Researcher: The target is a STAS/SEC14 domain-containing protein from a Verrucomicrobiota bacterium.

Target sequence: MMNPEPIEYTLRSYPRFPRYWYYPKFRLATWHPTGVLTDAVADQIIEFIEMQEHDQDELFDRYTDFSGLTKVRLKVNHIFEIARRRRSAREPVNSAFFADQPVTLSIAKMYEGLMERAMITVRVFEKRETAAEWLDVPLQILYPPSKKK

Starting nanobody, numbered sequentially along the chain: QVQLVESGGGSVQAGGSLRLSCAASGSISNIYVMGWFRQAPGKEREGVAALNTRDGSTYYADSVKGRFTVSLDNAKNTVYLQMNSLKPEDTALYYCAALVVVPDDDGNDVLADYWGQGTQVTVSA

Here is the predicted structure of the unmutated complex.
Amino acid sequence: MMNPEPIEYTLRSYPRFPRYWYYPKFRLATWHPTGVLTDAVADQIIEFIEMQEHDQDELFDRYTDFSGLTKVRLKVNHIFEIARRRRSAREPVNSAFFADQPVTLSIAKMYEGLMERAMITVRVFEKRETAAEWLDVPLQILYPPSKKK
Amino acid sequence: QVQLVESGGGSVQAGGSLRLSCAASGSISNIYVMGWFRQAPGKEREGVAALNTRDGSTYYADSVKGRFTVSLDNAKNTVYLQMNSLKPEDTALYYCAALVVVPDDDGNDVLADYWGQGTQVTVSA
Repeated sequence: MMNPEPIEYTLRSYPRFPRYWYYPKFRLATWHPTGVLTDAVADQIIEFIEMQEHDQDELFDRYTDFSGLTKVRLKVNHIFEIARRRRSAREPVNSAFFADQPVTLSIAKMYEGLMERAMITVRVFEKRETAAEWLDVPLQILYPPSKKK
Repeated sequence: QVQLVESGGGSVQAGGSLRLSCAASGSISNIYVMGWFRQAPGKEREGVAALNTRDGSTYYADSVKGRFTVSLDNAKNTVYLQMNSLKPEDTALYYCAALVVVPDDDGNDVLADYWGQGTQVTVSA
């Protein structure tokens, strides 16, 4: 009785964009990037999100898991430009960031401050459990799926 | 409107320290981020450090990590940049910036930035 029913998802992978998982039951997209977060990588993620916003009819929430990053090389100027760009979004959605290391927490909290009062509500969480409560989703989908398909 | 007044610049030898101050006044309740930027001759302005005014979180450029510290005195609405172990490469005009959420003509909240006039830091070899 300790194994919940499987939660359906789709996996999307494109040559120039990070892989993400979409959970239709919760209208939630999740990302678990690894390696080095540079200005260019951040731009690729943002470009992809904007494409999905344009192409999809349904609003969706976002969960970004920074725990797999080994380094952050985002310039201070660049996070400000990202925030200006994302504040133009007019769809009221939630964007949760999970960060459990000092440097990833720092950049996520900087972005949270820059996005204050934007239509995209940005919140930063140090524990996956509190992110799951805020998004109103099962905790298990906030971990990277373990299966290959 | 937000007004920013920087102070504390000057000349020091390599290895020295300086503390910059930036006092904010005017319509300051909607300042969500304050930061320090610098511009050396012939180079683009680069962000040095930023601080979230709501929770005190900070973020630094790689070139200054471990040497510079940004802090905020909420009672004085003043942000500081403590610069230690200064290098000739740190020579630049240093600007304070405040990023403020304001309504545009349509009533949407947008991000506006305010800048001080800058204070010169010169580090001799």

Modeller: All structures and effects on binding here are computed predictions, with nothing measured.

Researcher: The first round is D113S, in the nanobody's CDR3, where the aspartate forms a salt bridge with the target's R84. What happens?

Modeller: Predicted binding is far weaker, and the variant has no reliable placement on the target. Serine is shorter and uncharged, so the charge pair with this helical arginine is probably an important anchor. D113 stays.

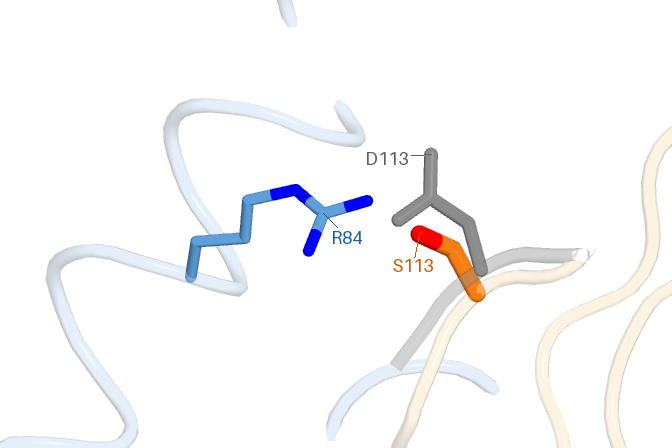
D113S laid onto the starting design's pose beside target R84, with the old side chain gray, the new one orange and target residues blue. Throughout, dashed lines are the polar contacts of just the one model drawn; only those that persist from model to model count as bonds in the text.

Researcher: What about D106S? That CDR3 aspartate has no lasting contact with the target.

Modeller: It is predicted to strengthen binding, and becomes the current lead. Serine makes no lasting contact either, but binder V33 now packs against target G113, and binder N108 hydrogen-bonds to target R90. The effect seems indirect, perhaps through a change in how the loop settles.

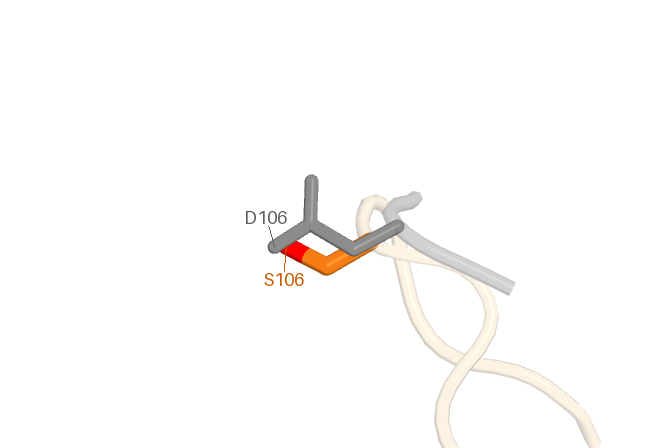
D106S, with no target residue near enough to be drawn.

Researcher: With S106 in the binder, the next round is R54K in CDR2. The arginine makes a salt bridge with target E116.

Modeller: This is expected to reduce affinity, so R54 is retained. Lysine hardly reaches E116, and binder N108 loses its hydrogen bond to target R90. The charge is the same, so arginine's longer reach and broader tip may be what suit this spot.

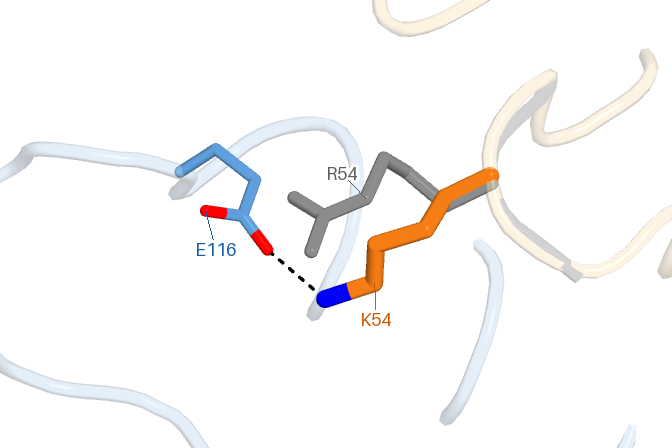
R54K and target E116.

Researcher: How does V110E fare? The CDR3 valine only grazes target R87.

Modeller: Predicted binding is about the same, and valine stays. Glutamate also just grazes R87, without forming a salt bridge. Binder R54 loses its bridge to target E116 and binder N108 its bond to target R90, both without evident cost. That cautions against explaining the previous two rounds by those contacts alone.

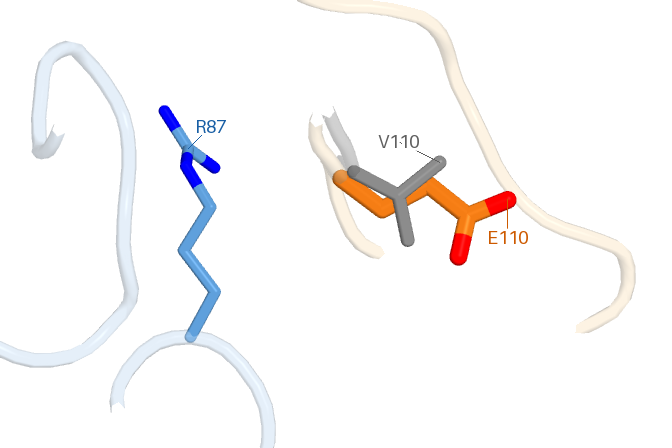
V110E and target R87.

Researcher: In CDR1, Y32 rests against target E116. What does Y32V do?

Modeller: The mutation is expected to enhance affinity, and it joins D106S in the current lead. Valine packs against both E116 and target G113, which binder V33 no longer contacts. Binder Y59 adds packing on target I79, and binder L111 on target R84 and L114. Glycine leaves the helix surface exposed, and a compact side chain may let the nanobody sit more snugly there than a bulky ring does.

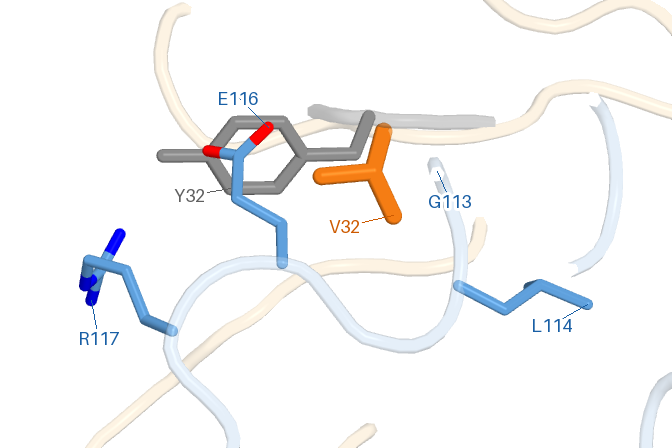
Y32V with target G113, L114, E116 and R117.

Researcher: Now D109G, in CDR3. The aspartate packs against target R117 and forms a salt bridge with it, while a backbone hydrogen bond links it to target R87.

Modeller: Predicted affinity hardly moves, so the lead is unchanged. Glycine gives up both interactions with R117 but preserves the backbone bond to R87. This salt bridge appears dispensable, unlike the one made by binder D113.

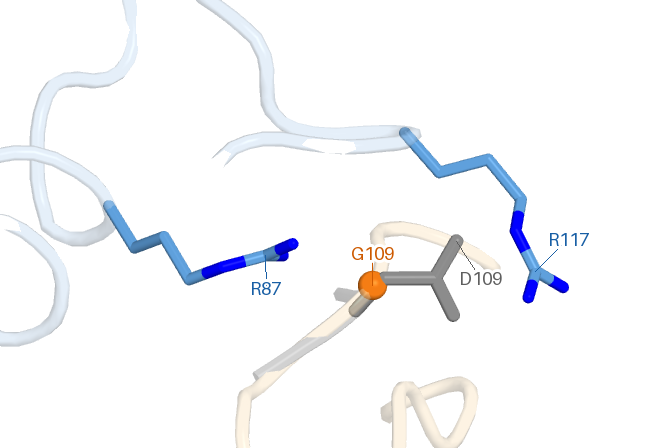
D109G with target R87 and R117.

Researcher: And N30Q, where the CDR1 asparagine just brushes target R117?

Modeller: There is no real change in predicted binding, and N30 remains. Glutamine has no persistent contact with the target. The position probably lies too near the rim for a slightly longer amide to matter.

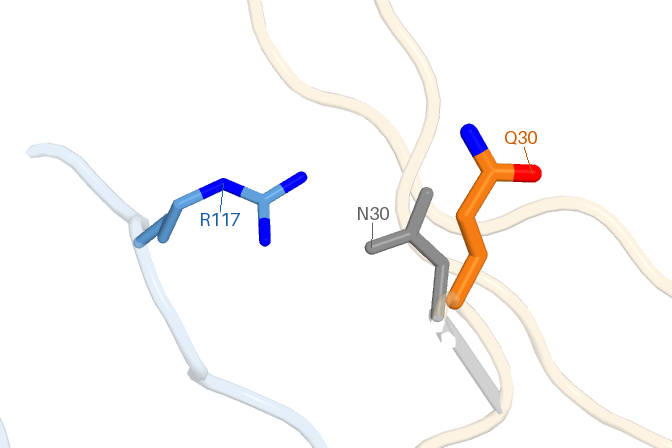
N30Q and target R117.

Researcher: V101 in CDR3 packs against two target arginines, R87 and R117. What comes of V101D?

Modeller: Predicted binding is weaker, so valine is kept. Aspartate forms a salt bridge with R87 and still packs on R117, but it also brings a negative charge close to target E116. Binder V32 loses its packing on target G113 and E116. Repulsion, along with the cost of stripping water from a charged group, plausibly outweighs the new bridge.

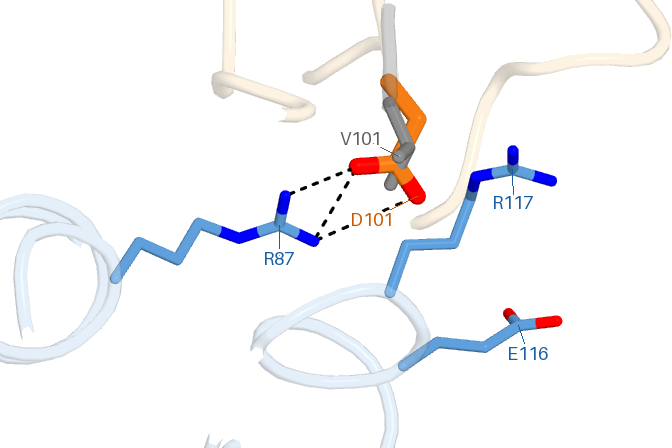
V101D with target R87, E116 and R117.

Researcher: The next round is L51F in CDR2. The leucine has only glancing contact with target M110.

Modeller: Expected affinity stays level, and the lead keeps leucine. Phenylalanine touches M110 just as lightly. Extra hydrophobic surface presumably offers little when it doesn't meet the target.

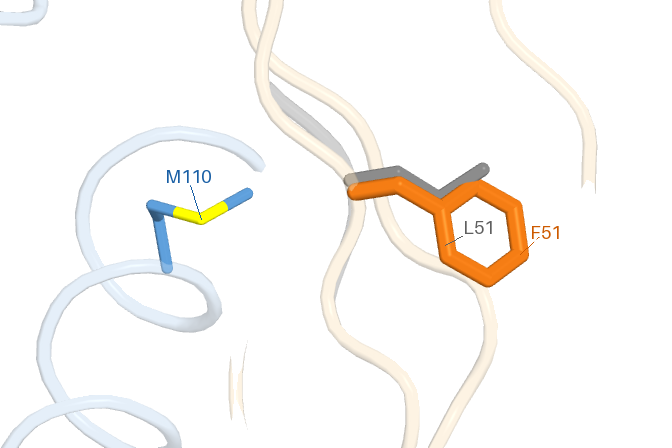
L51F and target M110.

Researcher: What about T58N? This CDR2 threonine has a backbone hydrogen bond with the target's S106.

Modeller: Binding is predicted to be much as before, so T58 stays. Asparagine only skims target S106 and M110, and the hydrogen bond is gone. That bond seems to contribute little by itself.

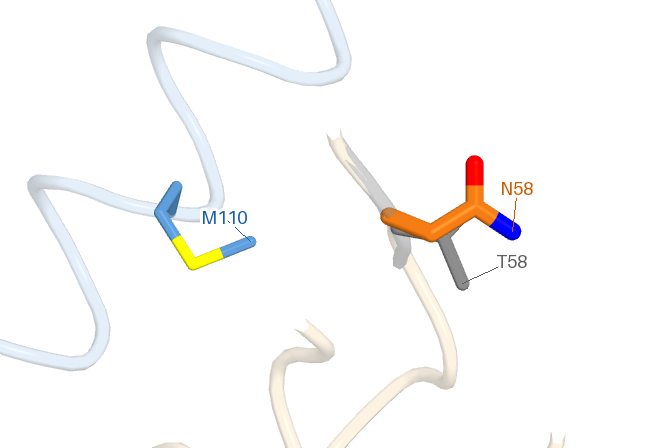
T58N and target M110.

Researcher: Its neighbour S57 lies against target K109. How does S57D do?

Modeller: It is predicted to weaken binding and is not carried forward. Aspartate still packs on K109 but forms no salt bridge, so the contacts don't explain the loss. One possibility is crowding of negative charge, since binder D55 already pairs with that lysine and sits close to target E112.

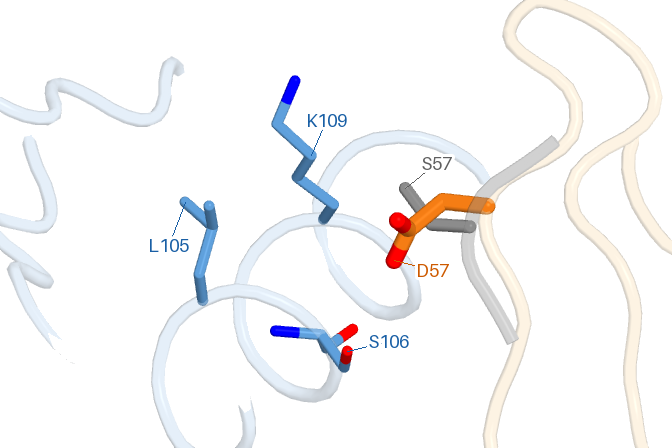
S57D with target L105, S106 and K109.

Researcher: Back in CDR3, L99 packs on the target's F80 and L114. What is the effect of L99Y?

Modeller: Predicted binding is essentially unchanged, leaving leucine in place. Tyrosine covers the same two hydrophobic residues. Binder L111 gains a backbone hydrogen bond to target R84, while binder A50 loses contact with F80. The patch seems to accept a ring without rewarding it.

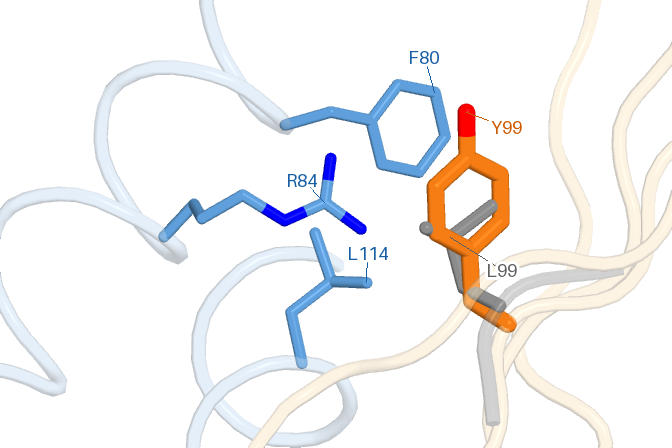
L99Y with target F80, R84 and L114.

Researcher: Next is L111G. This CDR3 leucine lies against target R84, R87 and L114.

Modeller: Affinity is expected to fall, so L111 is retained. Glycine scarcely touches R87 and loses the other two. The effects spread: binder V32, Y59 and L99 lose packing on target G113, I79 and F80 respectively, while binder V33, R54 and Y59 pick up target G113, E116 and M110. Leucine likely fills the space between L114 and the nonpolar stems of the arginines, and glycine may also loosen the loop.

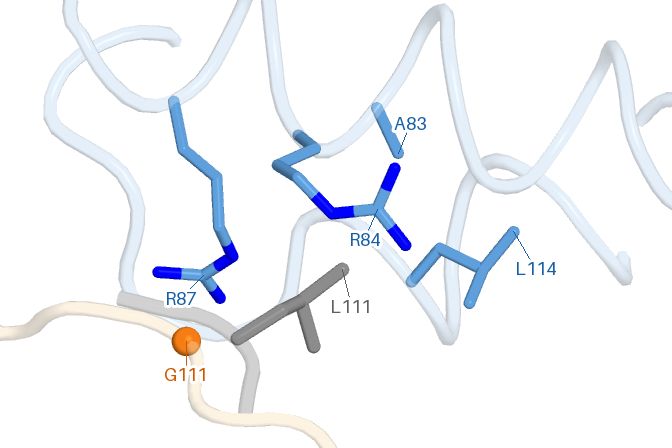
L111G with target A83, R84, R87 and L114.

Researcher: What does D109V do? The lead's aspartate has its salt bridge and packing with target R117, plus the backbone bond to target R87.

Modeller: It makes no appreciable difference to predicted binding, and D109 stays. Valine keeps the backbone bond and packs on R117 without the charge pair. Binder V101 loses contact with R117, and binder L111 gains a backbone hydrogen bond to target R84. As with glycine, the negative charge looks optional.

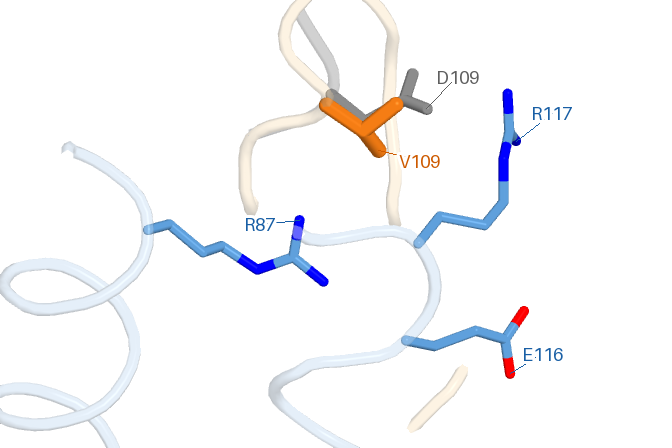
D109V with target R87, E116 and R117.

Researcher: And L99F, replacing the leucine that sits on target F80 and L114?

Modeller: Predicted affinity is comparable, so the lead stands. Phenylalanine packs on F80 but not L114. Binder F37 also loses its packing on target N77, and binder A50 on F80. The interface apparently absorbs these shifts, perhaps because F80 still has a hydrophobic partner at this position.

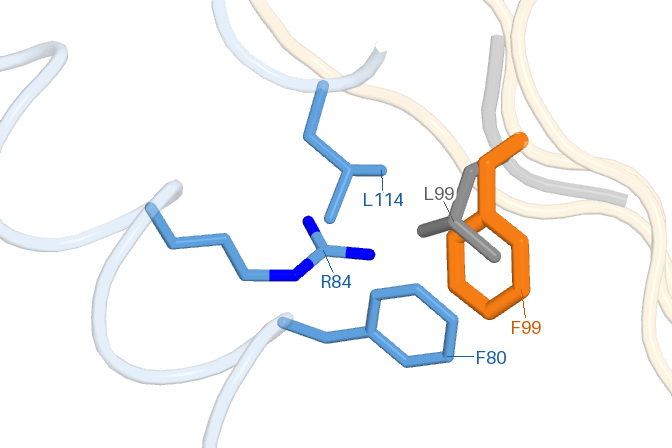
L99F with target F80, R84 and L114.

Researcher: How about T58L, at the CDR2 threonine with the backbone hydrogen bond to target S106?

Modeller: Binding is predicted to be neither stronger nor weaker, and threonine remains. Leucine preserves that bond and adds no contact. Since polar asparagine and nonpolar leucine are both tolerated, this side chain probably has little role in recognition.

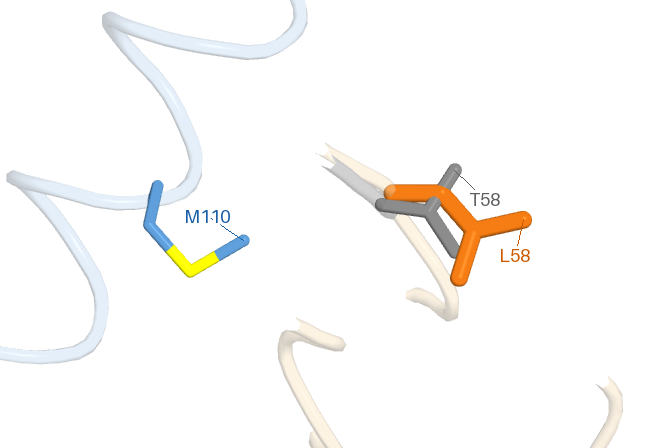
T58L and target M110.

Researcher: Now D109P, in place of the aspartate that pairs with target R117 and bonds through the backbone to target R87.

Modeller: Expected affinity holds steady, and the mutation is not adopted. Proline packs on R117 and keeps the bond to R87, despite its restricted backbone. That bond survives with glycine, valine and proline alike, suggesting that the main chain's placement matters more here than the side chain.

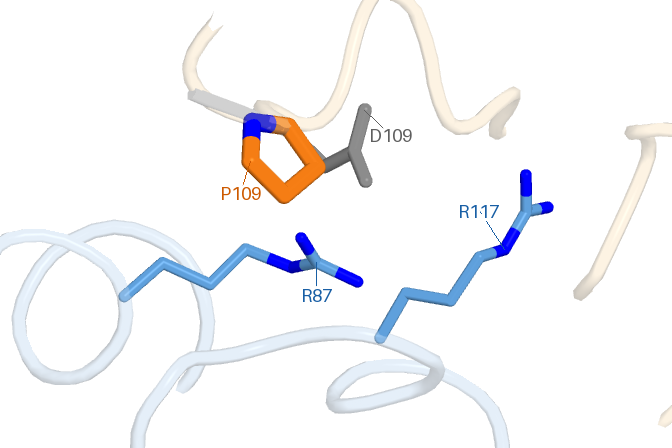
D109P with target R87 and R117.

Researcher: What happens with L99W, where the leucine contacts target F80 and L114?

Modeller: Predicted binding is about equal, so leucine stays. Tryptophan packs on both residues. Binder V32 gains contact with L114 and binder N52 with target M110, while binder L111 trades packing on target R84 for a backbone hydrogen bond. None of the three aromatics improves on leucine, which suggests it already covers this patch adequately.

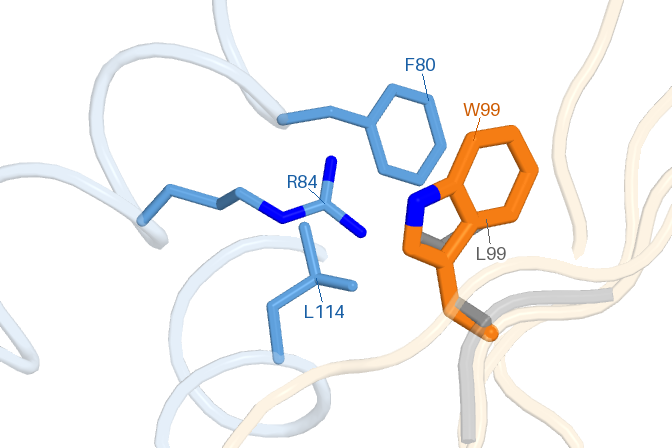
L99W with target F80, R84 and L114.

Researcher: Which design comes out best overall?

Modeller: The one carrying D106S and Y32V. Its predicted binding is far stronger than the starting nanobody's, and its interface is modelled with confidence.

Final sequence: QVQLVESGGGSVQAGGSLRLSCAASGSISNIVVMGWFRQAPGKEREGVAALNTRDGSTYYADSVKGRFTVSLDNAKNTVYLQMNSLKPEDTALYYCAALVVVPDDSGNDVLADYWGQGTQVTVSA

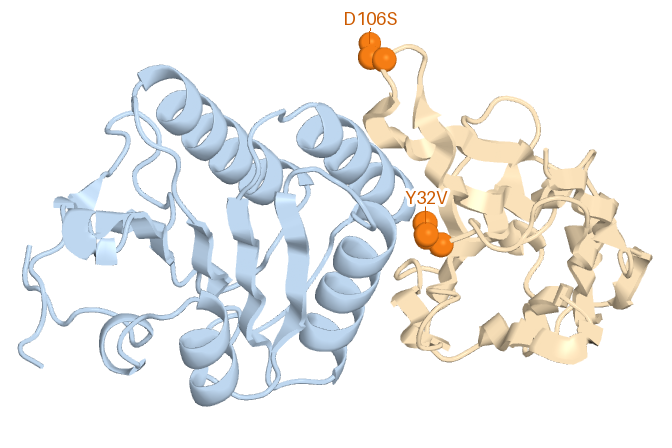
The final complex, with the target pale blue, the binder pale orange and the side chains that differ from the start shown as orange spheres.

Researcher: So what does this target want from a binder?

Modeller: The predictions favor hydrophobic coverage of the target's helical face around F80, M110 and L114, flanked by well-placed charges. On the binder, they favor aspartate at 113 to pair with target R84, and arginine over lysine at 54, facing target E116. Nonpolar side chains suit the space by the target's arginines, with leucine at 111 and valine at 101. Compact valine beats tyrosine at 32, and serine beats aspartate at 106, apparently indirectly. Position 99 accepts leucine or an aromatic, while 30, 51, 58, 109 and 110 tolerate the substitutions tried.

Binder V33, F37, A50 and Y59 also pack on the target, and binder D55 and D62 pair with target K109 and R73, but no mutation tests their importance.

The predictions argue against removing the charge at binder 113, stripping the side chain from 111, or placing aspartate at 57 or 101. A nearby lysine or arginine on the target is not enough reason to add an acid, especially with target E112 or E116 close by.